User: What surface does this antibody Fv cover on its target, a DUF86 domain-containing protein from Cytophagales?

Target: MTAYTQQLEEFIQDVLITIHANIRDLEEKKSFADPEEHDYIDGRLFSYIEMMAVLRASARDAGIDPAAIGL

Starting Fv: VH: QVQLVQSGAEVKKPGASVKVSCKASGYNFDIYGYNWVRQATGQGLEWMGGMDLADGETGYAQKFQGRVTMTTNTAISTAYMELSSLRSEDTAVYYCVRLMLYRLDGLWRAFAHPWGQGTLVTVSS VL: QSVLTQPPSASGTPGQRVTISCSGSSSNIGRSSVSWYQQLPGTAPKLLIYSNKLRLSGVPDRFSGSKSGTSASLAIGGLQSEDEADYYCAALDESNKLETVFGGGTRLTVL

Computed backbone of the complex, before any changes:
Amino acid sequence: MTAYTQQLEEFIQDVLITIHANIRDLEEKKSFADPEEHDYIDGRLFSYIEMMAVLRASARDAGIDPAAIGL
Amino acid sequence: QVQLVQSGAEVKKPGASVKVSCKASGYNFDIYGYNWVRQATGQGLEWMGGMDLADGETGYAQKFQGRVTMTTNTAISTAYMELSSLRSEDTAVYYCVRLMLYRLDGLWRAFAHPWGQGTLVTVSS
Amino acid sequence: QSVLTQPPSASGTPGQRVTISCSGSSSNIGRSSVSWYQQLPGTAPKLLIYSNKLRLSGVPDRFSGSKSGTSASLAIGGLQSEDEADYYCAALDESNKLETVFGGGTRLTVL
């Protein structure tokens, strides 16, 4: 395994940690948000779900098992 | 804005096949999951099968294995469900749904949104 | 396959609080999130609650969801006549990420 490959794996894991934290924060925020904010929070949550799906598709197209990197 | 629109009602004889279409609009069709769920009159919801377009996985309920085929045409954002060897017990409303599917904390989460309006398939002799 | 268990019916009067239970197992509710759907007569189901307790935008705050272990619950406070509908819980089955298992449905009558 090259140093470059190890750096890419660490980069992806750091990105996923941030995305997961953002999803959790949005879910928590929604549990006490005013109804006027629900459309905005849903839009952001759904966008993160879409981004996770894009990452899974891209990993598979590159010949990477998404499950092996936590997707 | 986000919606699934299904093909119209069908009347079929036993032994025939039916192919229901489900056209998506308002979002990127190619990266979501899709399930087909049917409901006989006065009955509950029954999962028939689904596809995850993000990774190409497909699964059918064992009860329908060998009779059901689920396909897509991504150029026109359309999912299809074909059910063959129809019987009177297949009379039901058939729904397509977008499956919002993601992995979090090592586990899969999902919910169905939106639902198509449903397609009544009547199988009568 | 395992089916989530709901009471077949529930009822209440306007203004009351009604709770609909959903019982599953470690192979579905115990390891996946729960969603709830409302089906008004003659219409398609629609999403009310996702990720156990999050209301979809546009769903009144008198609807609330919870999950504990292998069971889930939908509560409807301040019951209104328009809440008369069939309610379904759902979760993923452990066998694959595509298989949704549904409850048998609960017909709610507003008296």

Advisor: It covers a mostly helical face, where a hydrophobic patch of Leu45, Phe46 and Ile49 is bordered by charged residues, including Arg24, Glu27, Lys30, Asp39, Asp42, Arg56 and Arg60. All structures and binding effects here are computed, not measured. H: and L: mark the antibody's heavy and light chains, each numbered sequentially, and unprefixed residues belong to the target.

User: How does the candidate H:G56R/H:H113Y fare?

Advisor: It is predicted to improve binding greatly and becomes the parent sequence. In CDR-H2, H:Gly56 only grazes Arg60, whereas arginine reaches Asp61 to form a salt bridge. In CDR-H3, tyrosine rests against Phe46 as histidine does. H:Asp55 also gains a bridge to the target's Arg56, and H:Leu104 meets Arg24. The added charge pairing may explain the gain, but neither replacement is tested alone.

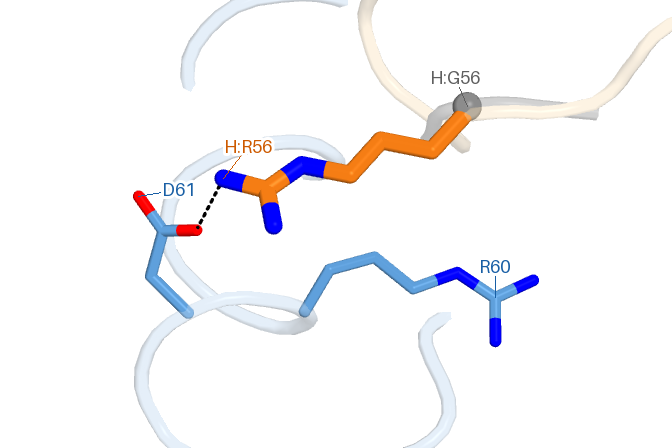
H:G56R beside Arg60 and Asp61, with the old side chain gray, the new one orange and target residues blue. Each close-up shows one of several predicted models, with close polar atoms joined by dashes; the text goes by what most predictions agree on, which may be fewer bonds.

User: What about H:I31H/L:Y50D?

Advisor: The pair is expected to hurt badly, so the parent sequence stays. H:Ile31 in CDR-H1 lies against Glu50, Ala53 and Val54. The framework residue L:Tyr50 hydrogen-bonds to Lys30 and Asp42 while covering Leu45 and Phe46. The candidate cannot be placed reliably on the target, so its contacts are unknown. Lost hydrophobic packing or repulsion from Asp42 could be responsible.

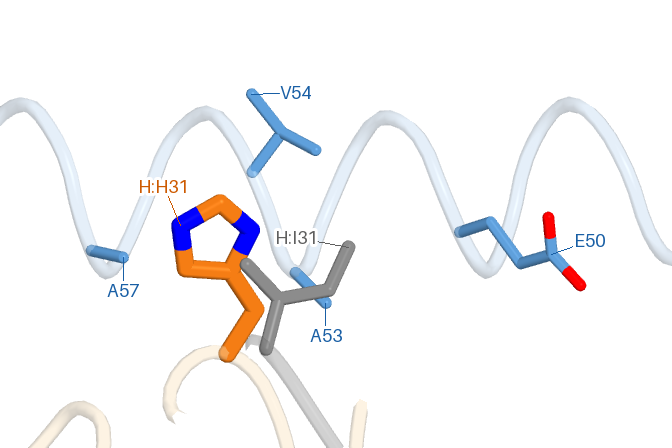
H:I31H with Glu50, Ala53, Val54 and Ala57.

User: And L:S57K, in CDR-L2?

Advisor: This is predicted to impair binding and is dropped. Serine fits against His38 and Asp39 and hydrogen-bonds to Asp39. Lysine makes a salt bridge there and keeps the backbone bond to Asp42, but loses His38. A snug, small polar group seems worth more here than a flexible charge.

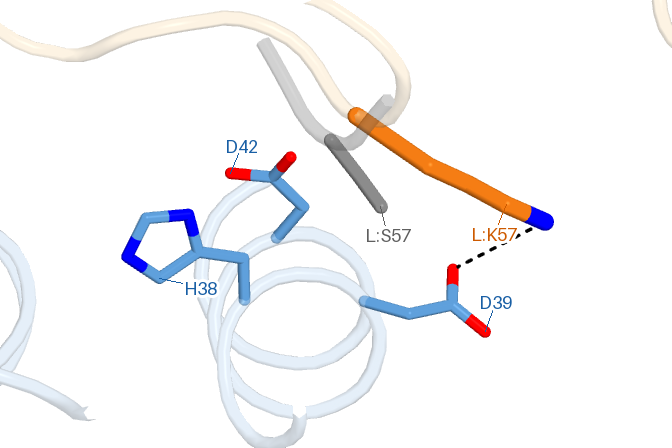
L:S57K with His38, Asp39 and Asp42.

User: What does H:D55E do?

Advisor: It is expected to help, and it joins the parent sequence. Aspartate already forms salt bridges with the target's Arg56 and Arg60. Glutamate, one methylene longer, keeps both and also packs against the two arginines, while H:Leu101 gains a backbone hydrogen bond to Arg56. The extra reach probably seats the same charge better.

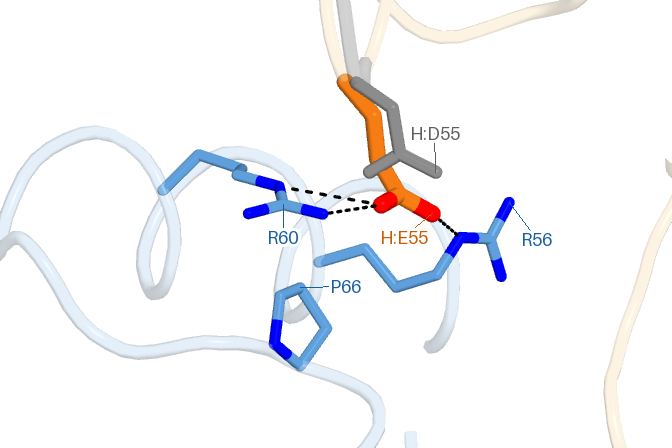
H:D55E with the target's Arg56, Arg60 and Pro66.

User: How about H:M100I, in CDR-H3?

Advisor: Isoleucine is predicted to impair binding, so methionine stays. Methionine spans Phe46 and Ile49, but the shorter, branched side chain reaches only Ile49. L:Tyr50 and L:Leu56 also lose Phe46, and H:Phe111 loses Ile49. Despite new contacts elsewhere, the hydrophobic center appears to loosen.

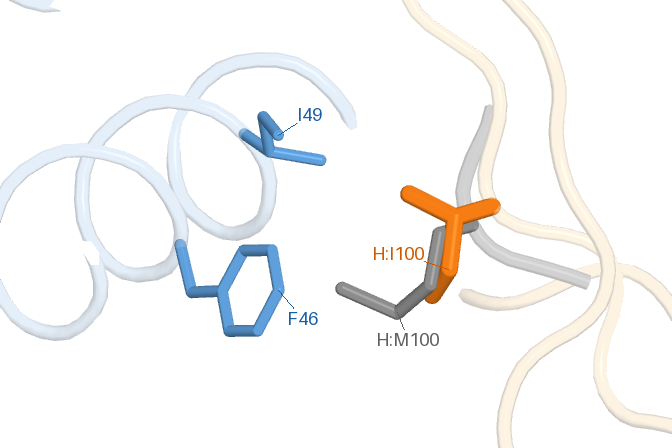
H:M100I with Phe46 and Ile49.

User: What happens with L:Y50N?

Advisor: It is expected to hurt and is not kept. Asparagine makes no lasting contact, giving up tyrosine's hydrogen bonds to Lys30 and Asp42 and its packing on Leu45 and Phe46. H:Tyr113 and L:Leu56 lose Phe46 too, although H:Phe111 picks up Leu45. Tyrosine likely suits this boundary because it offers both a ring and a hydroxyl.

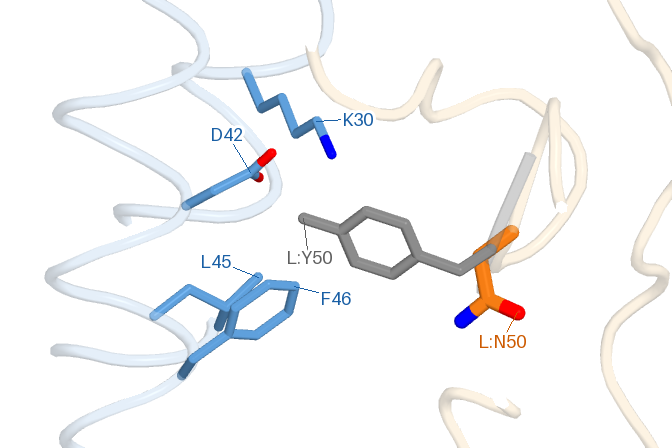
L:Y50N with Lys30, Asp42, Leu45 and Phe46.

User: And L:K53Y?

Advisor: Predicted binding is essentially unchanged, as is the parent sequence. This CDR-L2 lysine only brushes Ser31, and tyrosine merely skims Glu27 and Ser31, so neither seems to contribute much.

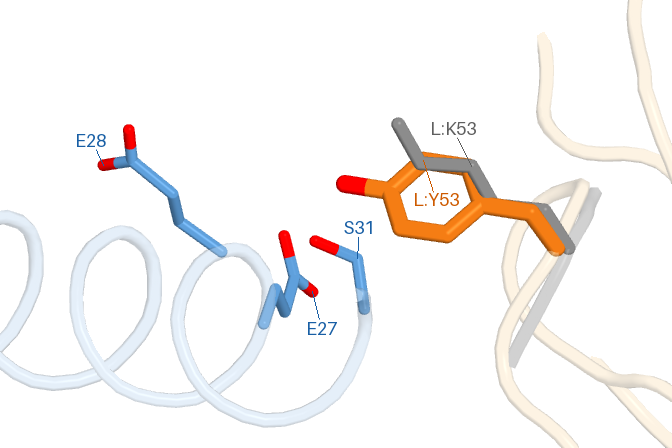
L:K53Y with Glu27, Glu28 and Ser31.

User: What comes of H:R103Y/L:N52D?

Advisor: The pair is expected to make little difference and is left out. In CDR-H3, H:Arg103 leans on Leu71, while tyrosine makes only glancing contact with His20, Met52, Gly70 and Leu71. Neither residue at L:52 engages the target steadily. H:Tyr102 gains Ile23 and H:Trp108 loses the target's Arg56, so small changes may cancel.

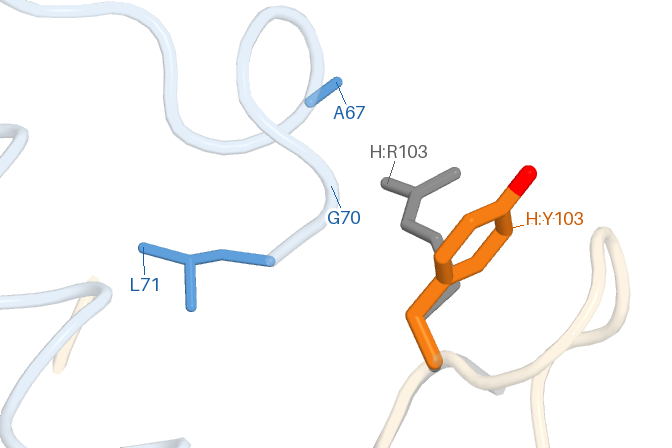
H:R103Y with Ala67, Gly70 and Leu71.

User: How does H:Y102G/L:R55Y compare?

Advisor: It is predicted to impair binding severely and is set aside. H:Tyr102 in CDR-H3 hydrogen-bonds to Glu27 and lies on Ile49, whereas glycine scarcely reaches Ile49 and Met52. H:Leu104 finds new neighbors, and H:Ile31 loses Glu50 and Ala53. In CDR-L2, tyrosine keeps arginine's backbone bond to Lys30 and adds His38. A gap and a looser CDR-H3 are the likelier cause, though the replacements are not separated.

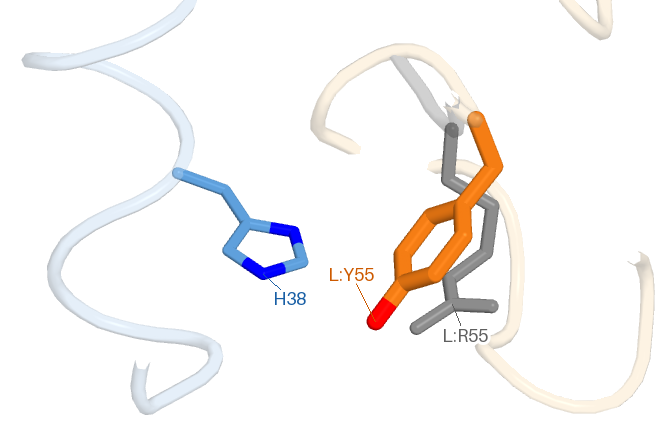
L:R55Y beside His38.

User: What about L:R55Q?

Advisor: Glutamine is predicted to improve binding and enters the parent sequence. It retains the backbone hydrogen bond to Lys30 and adds packing against His38, while H:Glu57 gains a salt bridge to Arg60. Removing a positive charge near Lys30 may also contribute. Tyrosine shares these local features, but its effect is obscured by the accompanying H:Y102G.

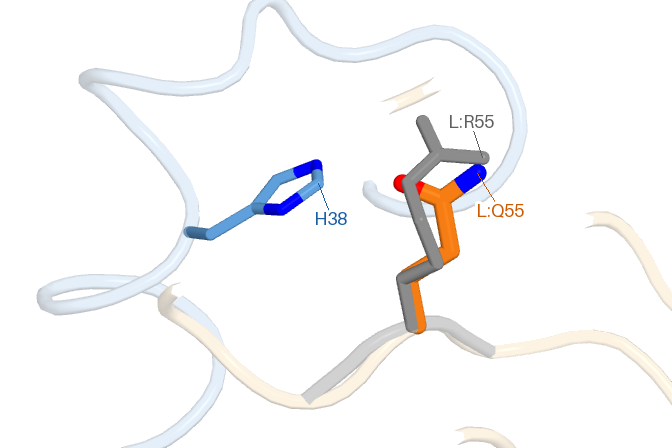
L:R55Q beside His38.

User: And H:Y32F/H:L107I?

Advisor: This candidate is expected neither to help nor to hurt, so it is not adopted. In CDR-H1, phenylalanine loses tyrosine's hydrogen bond to Glu50 but still rests against it. Neither residue at H:107 holds a steady target contact. The hydroxyl at H:32 appears dispensable.

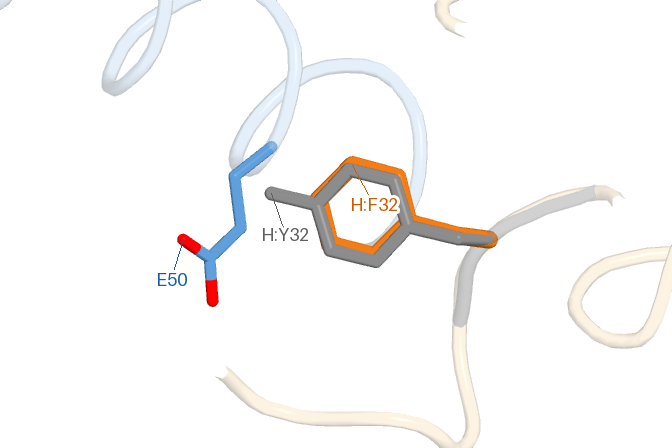
H:Y32F beside Glu50.

User: What if the pair is H:I31V/H:Y32F?

Advisor: Predicted binding stays about level, and the parent sequence stands. Valine keeps isoleucine's contacts with Ala53 and Val54 but misses Glu50, and phenylalanine again packs on Glu50 without the hydrogen bond. The H:Glu57 bridge to Arg60 also disappears, suggesting that none of these lost contacts is decisive.

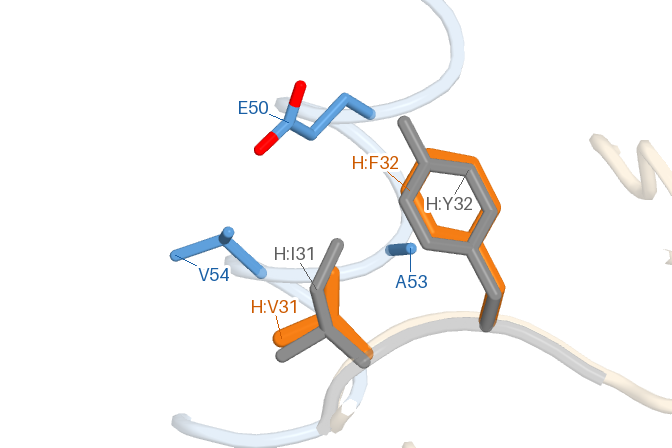
H:I31V/H:Y32F with Glu50, Ala53 and Val54.

User: How does H:E55L/H:D105Y fare?

Advisor: Together they are expected to hurt, and neither is kept. Leucine packs against the target's Arg56 and Pro66 but forfeits glutamate's salt bridges to Arg56 and Arg60. In CDR-H3, tyrosine trades aspartate's bridge to Arg24 for a hydrogen bond and packing. These arginines probably prefer acidic partners, though the cost cannot be assigned to either replacement.

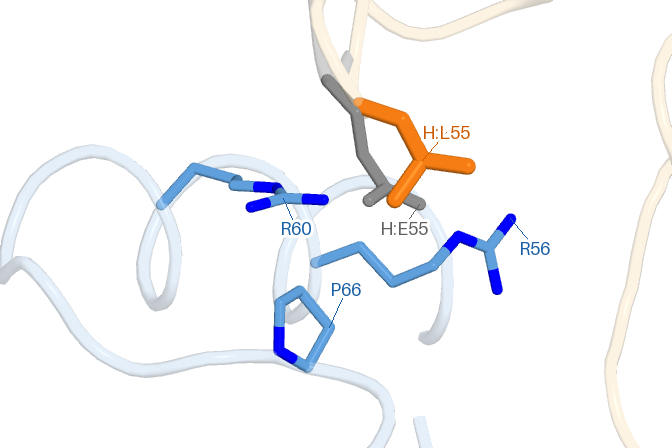
H:E55L with the target's Arg56, Arg60 and Pro66.

User: What does H:L104F do?

Advisor: It is predicted to impair binding sharply, so leucine remains. Leucine nestles against His20, Ile23 and Arg24, while phenylalanine loses His20. Farther away, H:Ile31 loses its packing on Glu50, H:Tyr32 its hydrogen bond to Glu50, and H:Arg56 its bridge to Asp61. The bulkier ring may shift the whole heavy chain.

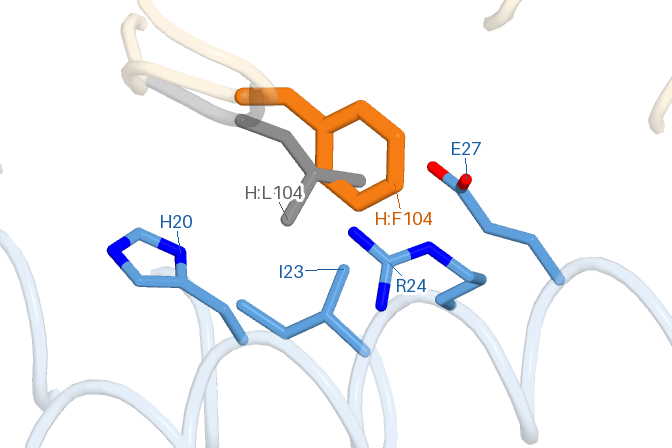
H:L104F with His20, Ile23, Arg24 and Glu27.

User: And H:L101M?

Advisor: No appreciable change in binding is predicted, and it is not carried forward. Both residues hydrogen-bond to the target's Arg56 through their backbone, which may explain the tolerance. H:Tyr102 gains contact with Ile23, without evident benefit.

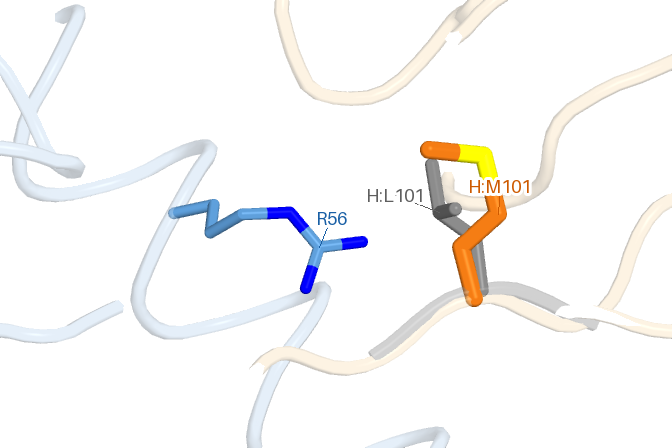
H:L101M beside the target's Arg56.

User: Which design is best overall, and what does this target want?

Advisor: The best carries H:D55E/H:G56R/H:H113Y/L:R55Q. It is predicted to bind far better than the starting Fv, with a confidently modeled interface.

Final Fv: VH: QVQLVQSGAEVKKPGASVKVSCKASGYNFDIYGYNWVRQATGQGLEWMGGMDLAERETGYAQKFQGRVTMTTNTAISTAYMELSSLRSEDTAVYYCVRLMLYRLDGLWRAFAYPWGQGTLVTVSS VL: QSVLTQPPSASGTPGQRVTISCSGSSSNIGRSSVSWYQQLPGTAPKLLIYSNKLQLSGVPDRFSGSKSGTSASLAIGGLQSEDEADYYCAALDESNKLETVFGGGTRLTVL

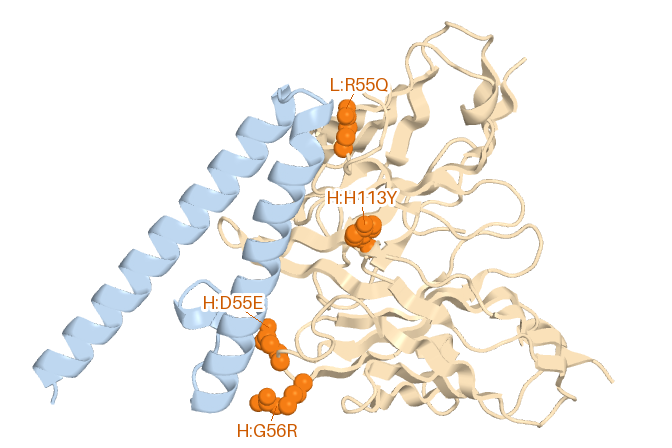
The whole final complex, with the target pale blue, the binder pale orange and side chains that differ from the start as orange spheres.

The predictions favor a closely fitted hydrophobic center over Leu45, Phe46 and Ile49, built from flexible H:Met100 and the rings of L:Tyr50, H:Tyr102, H:Phe111 and H:Tyr113. Around it they favor complementary charges: glutamate at H:55 for the target's Arg56 and Arg60, and probably arginine at H:56 for Asp61 and aspartate at H:105 for Arg24. Near His38, neutral polar residues do well, with glutamine at L:55 and serine at L:57, while the site by His20 suits leucine at H:104.

They argue against branching at H:100, an aromatic ring at H:104, lysine at L:57 and a small polar residue at L:50. With less certainty, because the evidence comes from paired replacements, they also discourage removing the ring at H:102 or the acids that face the target's arginines.